Interviewer: The target is the cytochrome b5 heme-binding domain of Arabidopsis thaliana membrane steroid-binding protein 2: EITEEELKLYDGSDSKKPLLMAIKGQIYDVSQSRMFYGPGGPYALFAGKDASRALAKMSFEDQDLTGDISGLGAFELEALQDWEYKFMSKYVKVGTIQ

The starting antibody Fv, numbered sequentially along each chain, is: VH: QVQLVQSGAEVKKPGSSVKVSCKASGYTLTSRRFEWVRQAPGQGLEWMGIIHSKSGETDYNQRFKGRVTITADESTSTAYMELSSLRSEDTAVYYCARPLTLGKRYLELWGQGTLVTVSS VL: DIVMTQTPLSLSVTPGQPASISCRSSQSVEFPLGTIYLHWYLQKPGQSPQLLIYEASNRASGVPDRFSGSGSGTDFTLKISRVEAEDVGVYYCMQSFRSPATFGQGTKLEIK

Co-folded model of the target and the binder:
């Protein structure tokens, strides 16, 4: 139960903190995949953020780095569901965004 | 075994509507994700839209927006596509299709197709 | 909309010879270091389309290994190493990266 602002502290910039990322308000520990989500990784932009919109749209645009999924159609929502299933199968949920 | 079975062919007049059904049979899984694709005679494939099985949200190809409605009945594993204000260029075979499992974005199962003929 | 362009639109092939079909998208259909949302379908005469290749290079269940797919980004290729009579039909590439999903125009393969 942390704010989006507090989540930003878990973006891999502090090596003493776990690497966290949120999807649909659920926070996942992605530390085992630091190669992808850590600093310099191809998905580093998502670390410390709710990436719901970005994953639904499959976008690296700054305006999409948010948990706001309003206005998304079924095609984008299905993509988000696919990503959510991948995360649930691979990573541990460690909290929620308030 | 596992198949999508669509309703039969229809002949319609311009300005009317058509509703095509697509029933998943041979399954034990309750998957409600369906996509619709049409093919005019001698022409290629055209994606029409999708229904998101859990939320009921739809996403339509913009060229059909306002005329197409996709629905699904989870309890009967049946999807429906309704196309209104029919024109002669809507004459086509209409397919329902879907993946076998969730998490796939490619169409593994296809219905047999439903020919809709729009003529005066 | 992402425009999918297939070449050639028609092929006539002697049995046993190879065939190659190109599909080009107007923008990338892959998420970087992730999934490629490019798929190939075959529609045999009088039949519904059937999935042939998914995610650029993976054969669908039951598809013979003479079919292979390759490519990335915007450029994709379907190859048939040795064409057989049962391979006649129309081949479509499809992207499922962006809504609306779109298909190429189709490539009709015939036996010489």

Designer: All structures and effects on binding here are computed, not measured.

Interviewer: The first candidate has asparagine in place of heavy Arg33, which forms a salt bridge with target Glu78. What happens?

Designer: The change is predicted to be neutral, so the starting design remains the reference. Asparagine hydrogen-bonds to target Glu78, and heavy Lys104 gains a salt bridge to target Asp82, which may compensate.

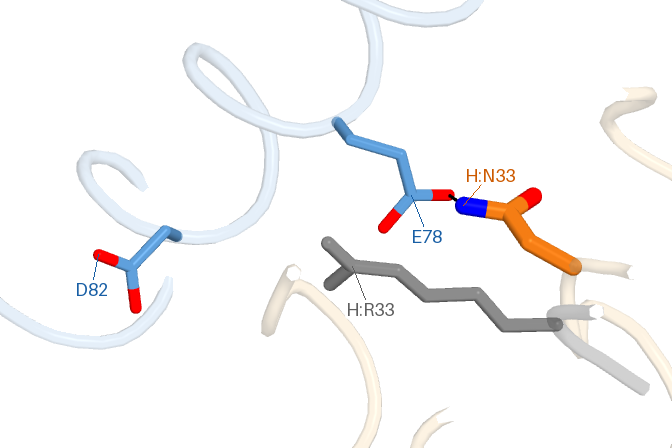
Asparagine (orange) in place of heavy Arg33 (gray), with target Glu78 and Asp82 (blue). Only one of the repeated predictions is pictured each time, with dashes for its possible hydrogen bonds; some don't hold up in repeat predictions, and the text doesn't count them.

Interviewer: What about leucine in place of light Phe97, which rests against target Met58?

Designer: It ranks about the same and is not kept. Leucine also reaches that methionine, so an aromatic ring seems dispensable in this setting.

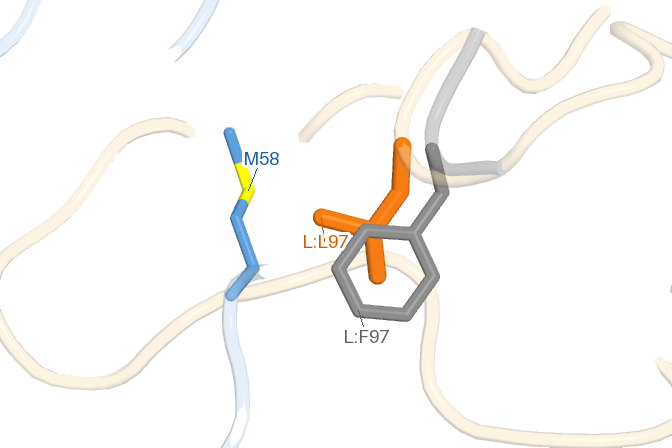
Leucine in place of light Phe97, with target Met58.

Interviewer: And phenylalanine in place of heavy Gly103, which only grazes target Asp82?

Designer: That ranks far higher and becomes the reference. The new residue lies against target Glu78, Gln81, Asp82 and Tyr85, with a backbone hydrogen bond to Glu78. The ring probably covers helical surface that glycine leaves open.

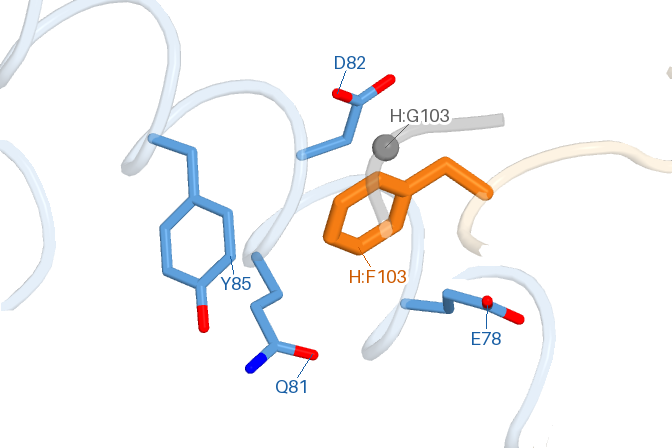
Phenylalanine in place of heavy Gly103, with target Glu78, Gln81, Asp82 and Tyr85.

Interviewer: How does glutamine fare in place of heavy Leu102, which has no consistent target contact?

Designer: It ranks lower and is dropped. Glutamine hardly reaches target Gln81, while heavy Phe103 loses its contacts with target Glu78. Disturbing that neighbour may be the cost.

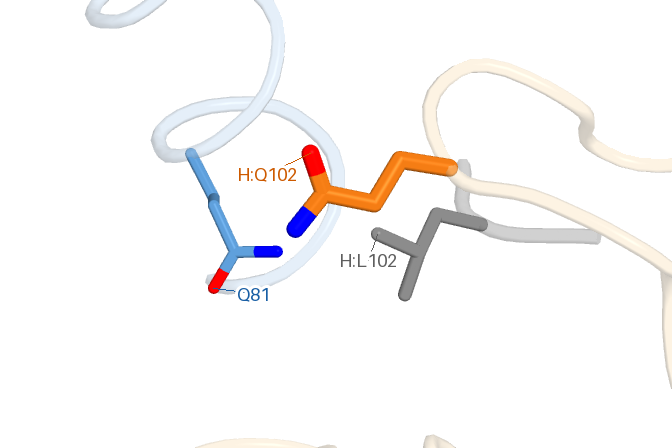
Glutamine in place of heavy Leu102, with target Gln81.

Interviewer: Heavy Arg105 touches target Phe75 and hydrogen-bonds to its backbone. What does leucine do in its place?

Designer: It is predicted to be strongly deleterious, so arginine stays. The antibody can no longer be placed reliably on the target. Losing the hydrogen bond or the charge could matter, but so uncertain a structure cannot settle why.

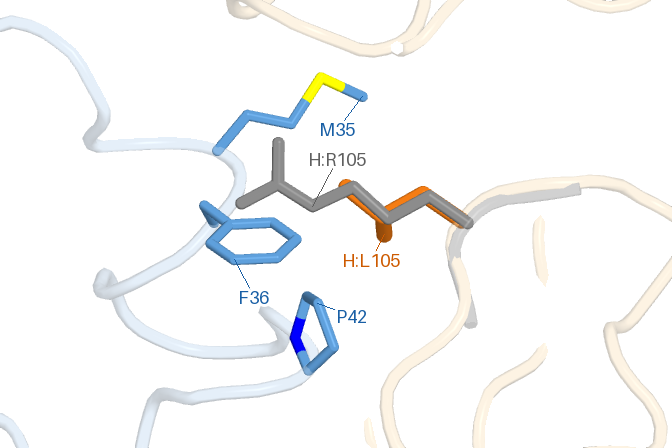
Leucine in place of heavy Arg105, with the old binder overlaid on the new pose and target Met35, Phe36 and Pro42.

Interviewer: Next is glutamine in place of light Arg98, which hydrogen-bonds to the backbone of target Lys57 and Met58.

Designer: This ranks lower and is set aside. Glutamine loses those bonds and merely brushes target Phe75. It probably lacks the reach that lets arginine donate hydrogen bonds to that backbone.

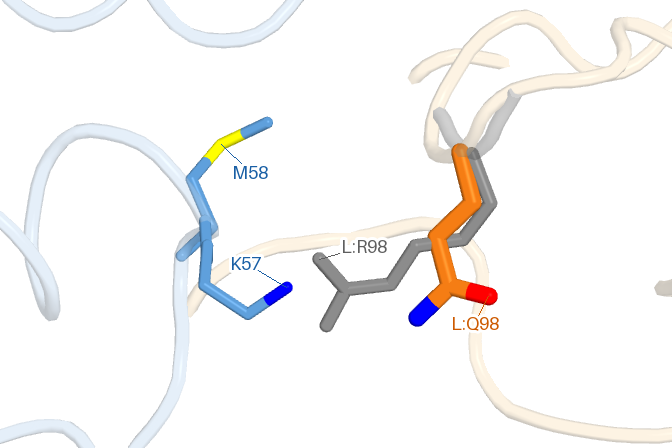
Glutamine in place of light Arg98, with target Lys57 and Met58.

Interviewer: What about valine in place of light Phe97, against target Met58?

Designer: The change is predicted to be deleterious, and phenylalanine stays. Valine still touches the methionine, so the contacts offer little explanation. Since leucine is tolerated, valine's shorter, beta-branched shape may fit less well.

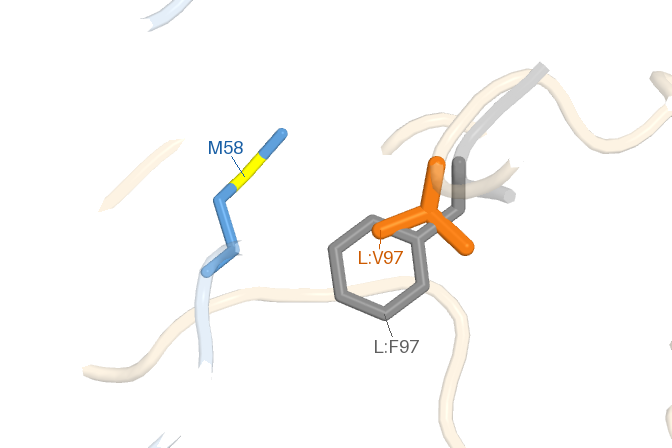
Valine in place of light Phe97, with target Met58.

Interviewer: Now take glycine in place of heavy Phe103, with valine in place of light Pro32. The phenylalanine covers target Glu78, Gln81, Asp82 and Tyr85; the proline touches target Phe60 and makes a backbone hydrogen bond to target Tyr43.

Designer: The pair ranks lower and is dropped. Glycine makes backbone hydrogen bonds to target Asp82 and Lys86, and valine meets target Tyr43, Phe60 and Trp83. Losing the ring is a likely cost, though valine's share is unclear.

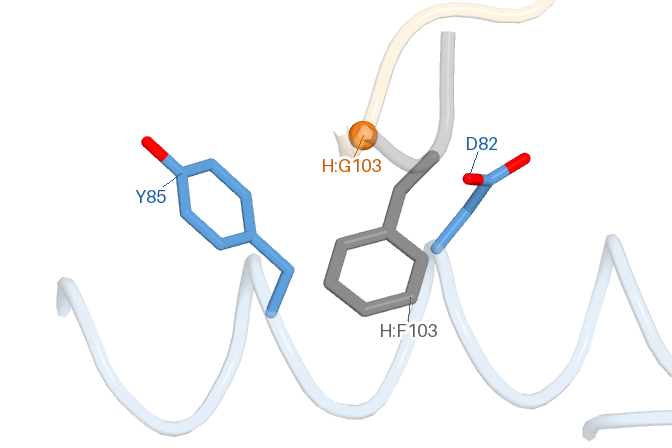
Glycine in place of heavy Phe103, with the old binder overlaid on the new pose and target Asp82 and Tyr85.

Interviewer: And lysine in place of heavy Arg33, the salt-bridge partner of target Glu78?

Designer: Lysine is predicted to be beneficial and enters the reference. It keeps both the packing and the salt bridge, so the contacts do not explain the gain.

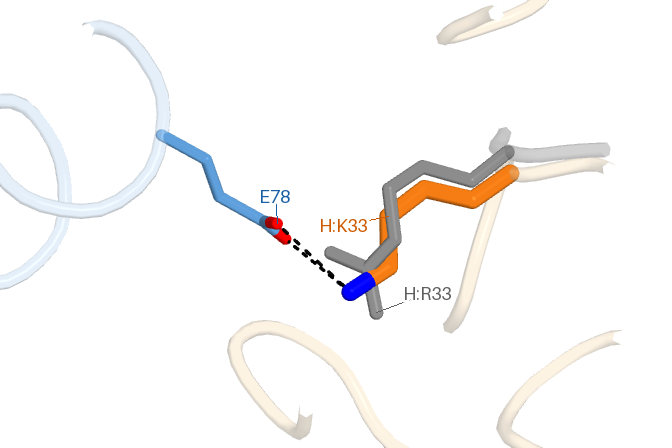
Lysine in place of heavy Arg33, with target Glu78.

Interviewer: Suppose arginine goes in place of heavy Lys33, which pairs with target Glu78, and valine in place of light Pro32, which contacts target Tyr43 and Phe60.

Designer: That ranks far lower, and neither is kept. Arginine retains the salt bridge. Valine touches target Tyr43, Phe46, Phe60 and Trp83 but loses the backbone hydrogen bond. Undoing the lysine probably explains part of the drop, and proline's rigidity may also help shape its loop.

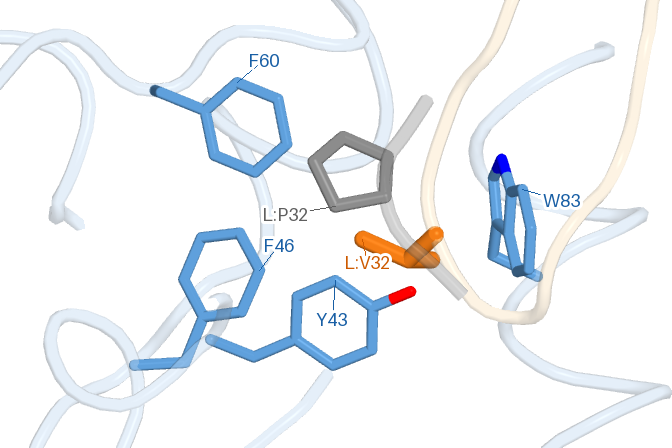
Valine in place of light Pro32, with the old binder overlaid on the new pose and target Tyr43, Phe46, Phe60 and Trp83.

Interviewer: Another candidate has glutamine in place of heavy Leu102, now grazing target Glu78, and arginine in place of light Ser99, which touches target Phe75.

Designer: It ranks slightly higher and becomes the reference. Glutamine skims target Glu78 and Gln81, and arginine lies against target Phe75. The antibody also shifts: heavy Lys33 leaves target Glu78 for Phe75, while heavy His52 hydrogen-bonds to that glutamate. The rearrangement may be responsible, but neither change can take the credit alone.

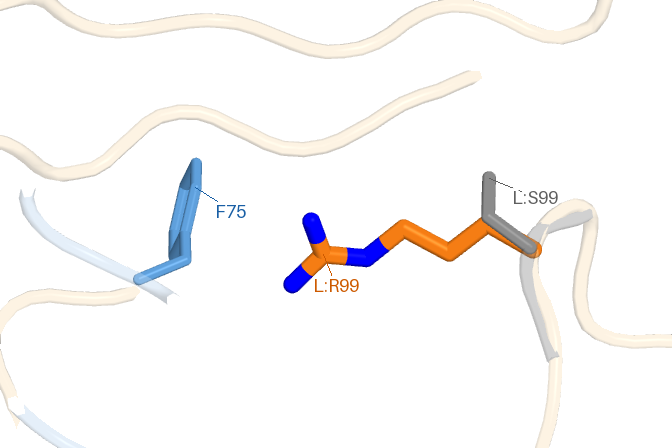
Arginine in place of light Ser99, with the old binder overlaid on the new pose and target Phe75.

Interviewer: What about tyrosine in place of heavy Gln102, with its faint contacts to target Glu78 and Gln81?

Designer: It is predicted to be neutral, so glutamine stays. Tyrosine presses against both and hydrogen-bonds to target Gln81, but heavy Phe103 loses contact with that residue. The effects may cancel.

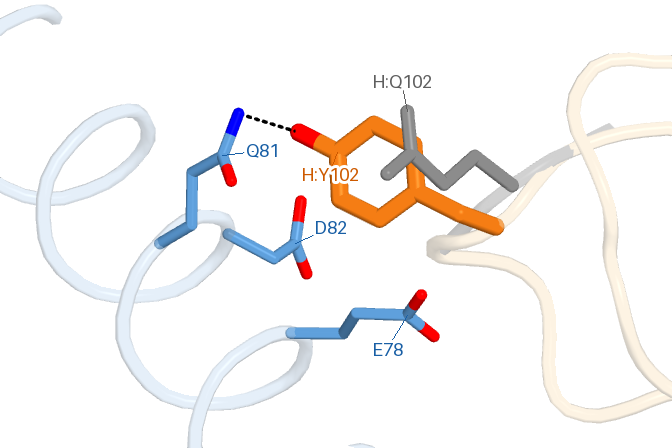
Tyrosine in place of heavy Gln102, with target Glu78, Gln81 and Asp82.

Interviewer: Heavy His52 touches target Ala74 and Phe75 and hydrogen-bonds to Glu78. How does aspartate do in its place?

Designer: It ranks lower, and histidine stays. Aspartate still meets target Phe75 but brings a negative charge close to target Glu78, which probably repels it.

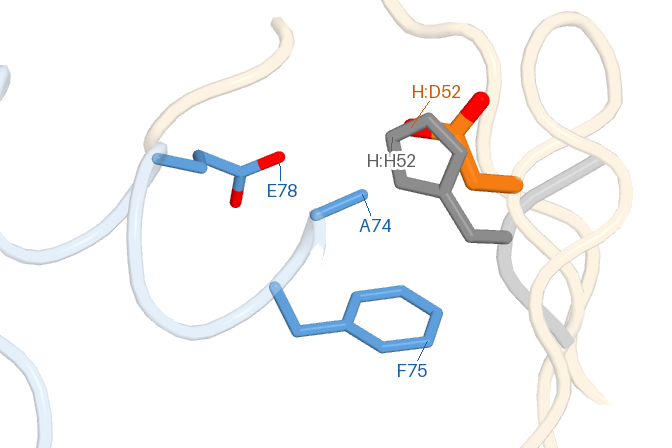
Aspartate in place of heavy His52, with target Ala74, Phe75 and Glu78.

Interviewer: And isoleucine in place of light Arg99, which lies against target Phe75?

Designer: The ranking is about level, so the reference stands. Isoleucine makes no lasting target contact, suggesting that the arginine's contact contributes little.

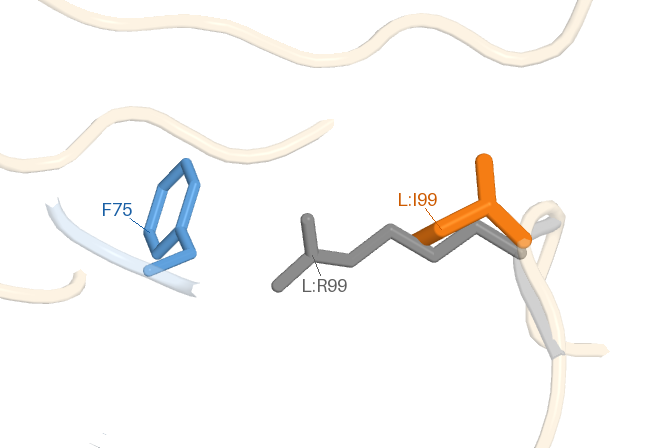
Isoleucine in place of light Arg99, with target Phe75.

Interviewer: Consider tyrosine in place of heavy Gln102, which skims target Glu78 and Gln81, together with leucine in place of light Phe97, which meets target Met58.

Designer: Together they are predicted to be deleterious and are dropped. Tyrosine touches target Glu78, leucine scarcely reaches target Met58, and heavy Phe103 loses target Gln81. Each change is neutral alone, leucine on an earlier reference, so small losses may add up, or the shifted pose may suit leucine less.

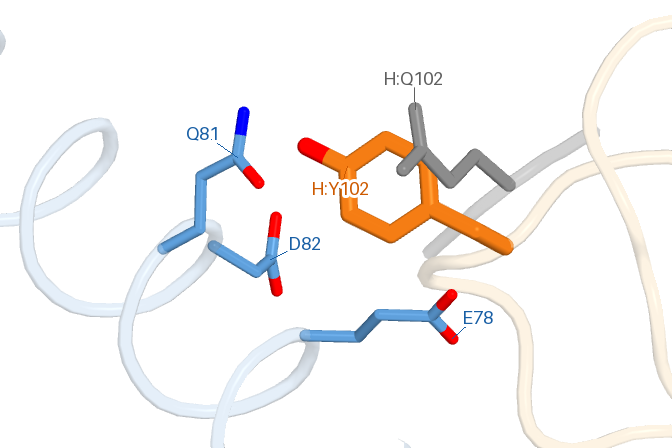
Tyrosine in place of heavy Gln102, with target Glu78, Gln81 and Asp82.

Interviewer: What does methionine do in place of heavy Thr58, which only brushes target Phe75?

Designer: It is predicted to be neutral and is not adopted. Its contact is just as faint, suggesting a peripheral position.

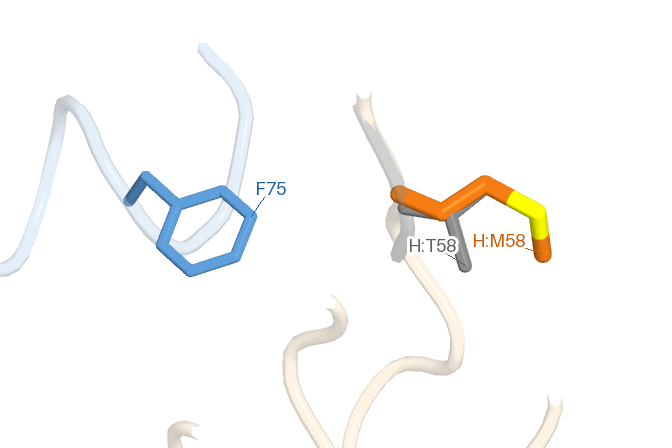
Methionine in place of heavy Thr58, with target Phe75.

Interviewer: And isoleucine in place of light Glu30, at the fringe of target Tyr43 and Phe60?

Designer: That ranks slightly lower, so glutamate stays. Isoleucine only grazes target Tyr43, while light Pro32 and Thr35 lose contact with target Trp83. The loop may be subtly displaced.

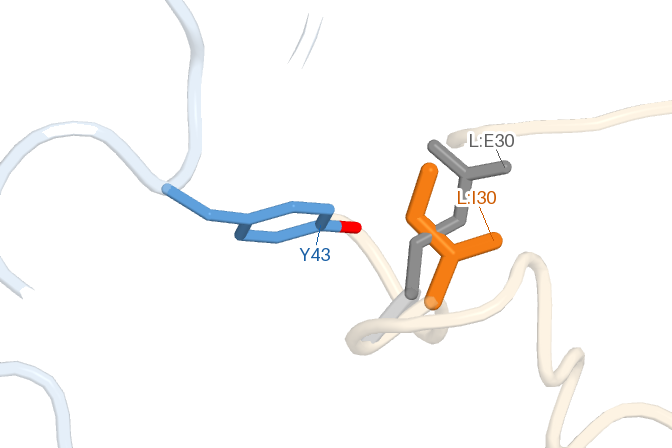
Isoleucine in place of light Glu30, with target Tyr43.

Interviewer: How about arginine in place of heavy Lys33, now against target Phe75, plus aspartate in place of heavy His52, which contacts target Ala74, Phe75 and Glu78?

Designer: The candidate ranks lower and is set aside. Both new residues touch target Phe75, and arginine forms a salt bridge with target Glu78. Aspartate again sits near that glutamate, and the bridge apparently cannot make up for it.

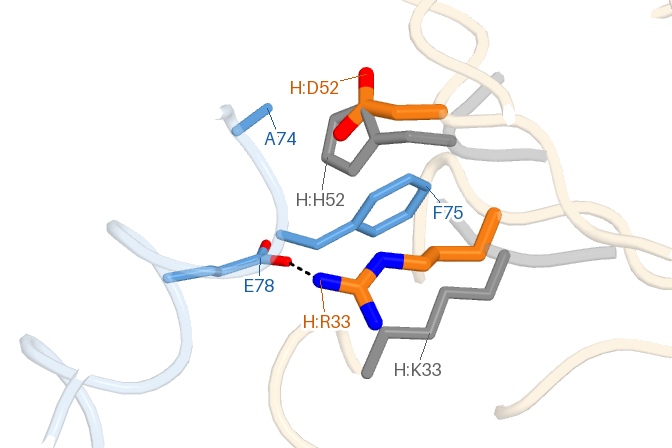
Aspartate in place of heavy His52 and arginine in place of heavy Lys33, with target Ala74, Phe75 and Glu78.

Interviewer: What about valine in place of light Arg99, against target Phe75?

Designer: It is predicted to be neutral, and arginine stays. Like isoleucine, valine has no stable target contact, again implying a tolerant position.

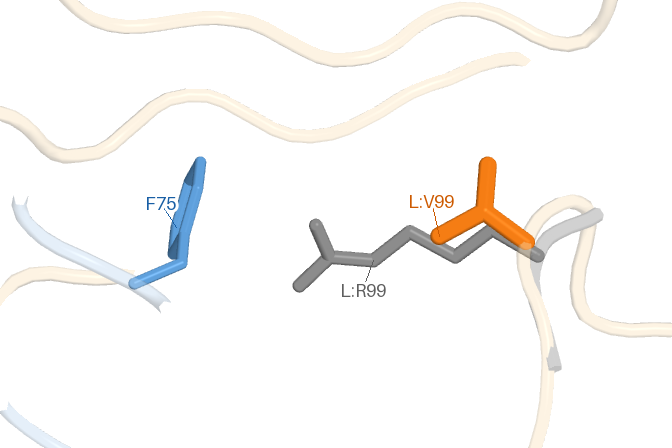
Valine in place of light Arg99, with target Phe75.

Interviewer: Which design ranks highest overall?

Designer: The one carrying heavy Lys33, Gln102 and Phe103 with light Arg99. It ranks far higher than the start, and its interface is predicted with confidence: VH: QVQLVQSGAEVKKPGSSVKVSCKASGYTLTSRKFEWVRQAPGQGLEWMGIIHSKSGETDYNQRFKGRVTITADESTSTAYMELSSLRSEDTAVYYCARPLTQFKRYLELWGQGTLVTVSS VL: DIVMTQTPLSLSVTPGQPASISCRSSQSVEFPLGTIYLHWYLQKPGQSPQLLIYEASNRASGVPDRFSGSGSGTDFTLKISRVEAEDVGVYYCMQSFRRPATFGQGTKLEIK

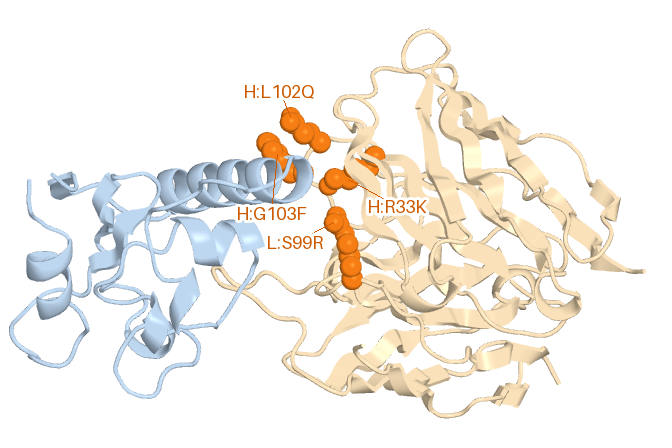
The final complex, with the target pale blue, the binder pale orange and side chains that differ from the start as orange spheres.

Interviewer: What does this target want from a binder?

Designer: The predictions most clearly favor a large side chain, phenylalanine rather than glycine, at heavy 103, along the target helix from Glu78 to Tyr85. Near target Phe75 and Glu78, they prefer lysine to arginine at heavy 33, and a hydrogen-bonding histidine at heavy 52.

Around target Met58, they favor the long reach of light Arg98 to the backbone, a bulky hydrophobic residue at light 97, and arginine at heavy 105. Light Phe31, Pro32 and Leu33 cover the aromatic patch around target Trp83, though none is changed alone. Light 99 and heavy 58 appear tolerant, while heavy 102 seems to depend on context.

The predictions argue against an acid at heavy 52, leucine at heavy 105, glutamine at light 98, valine at light 97 and, less certainly, valine at light 32.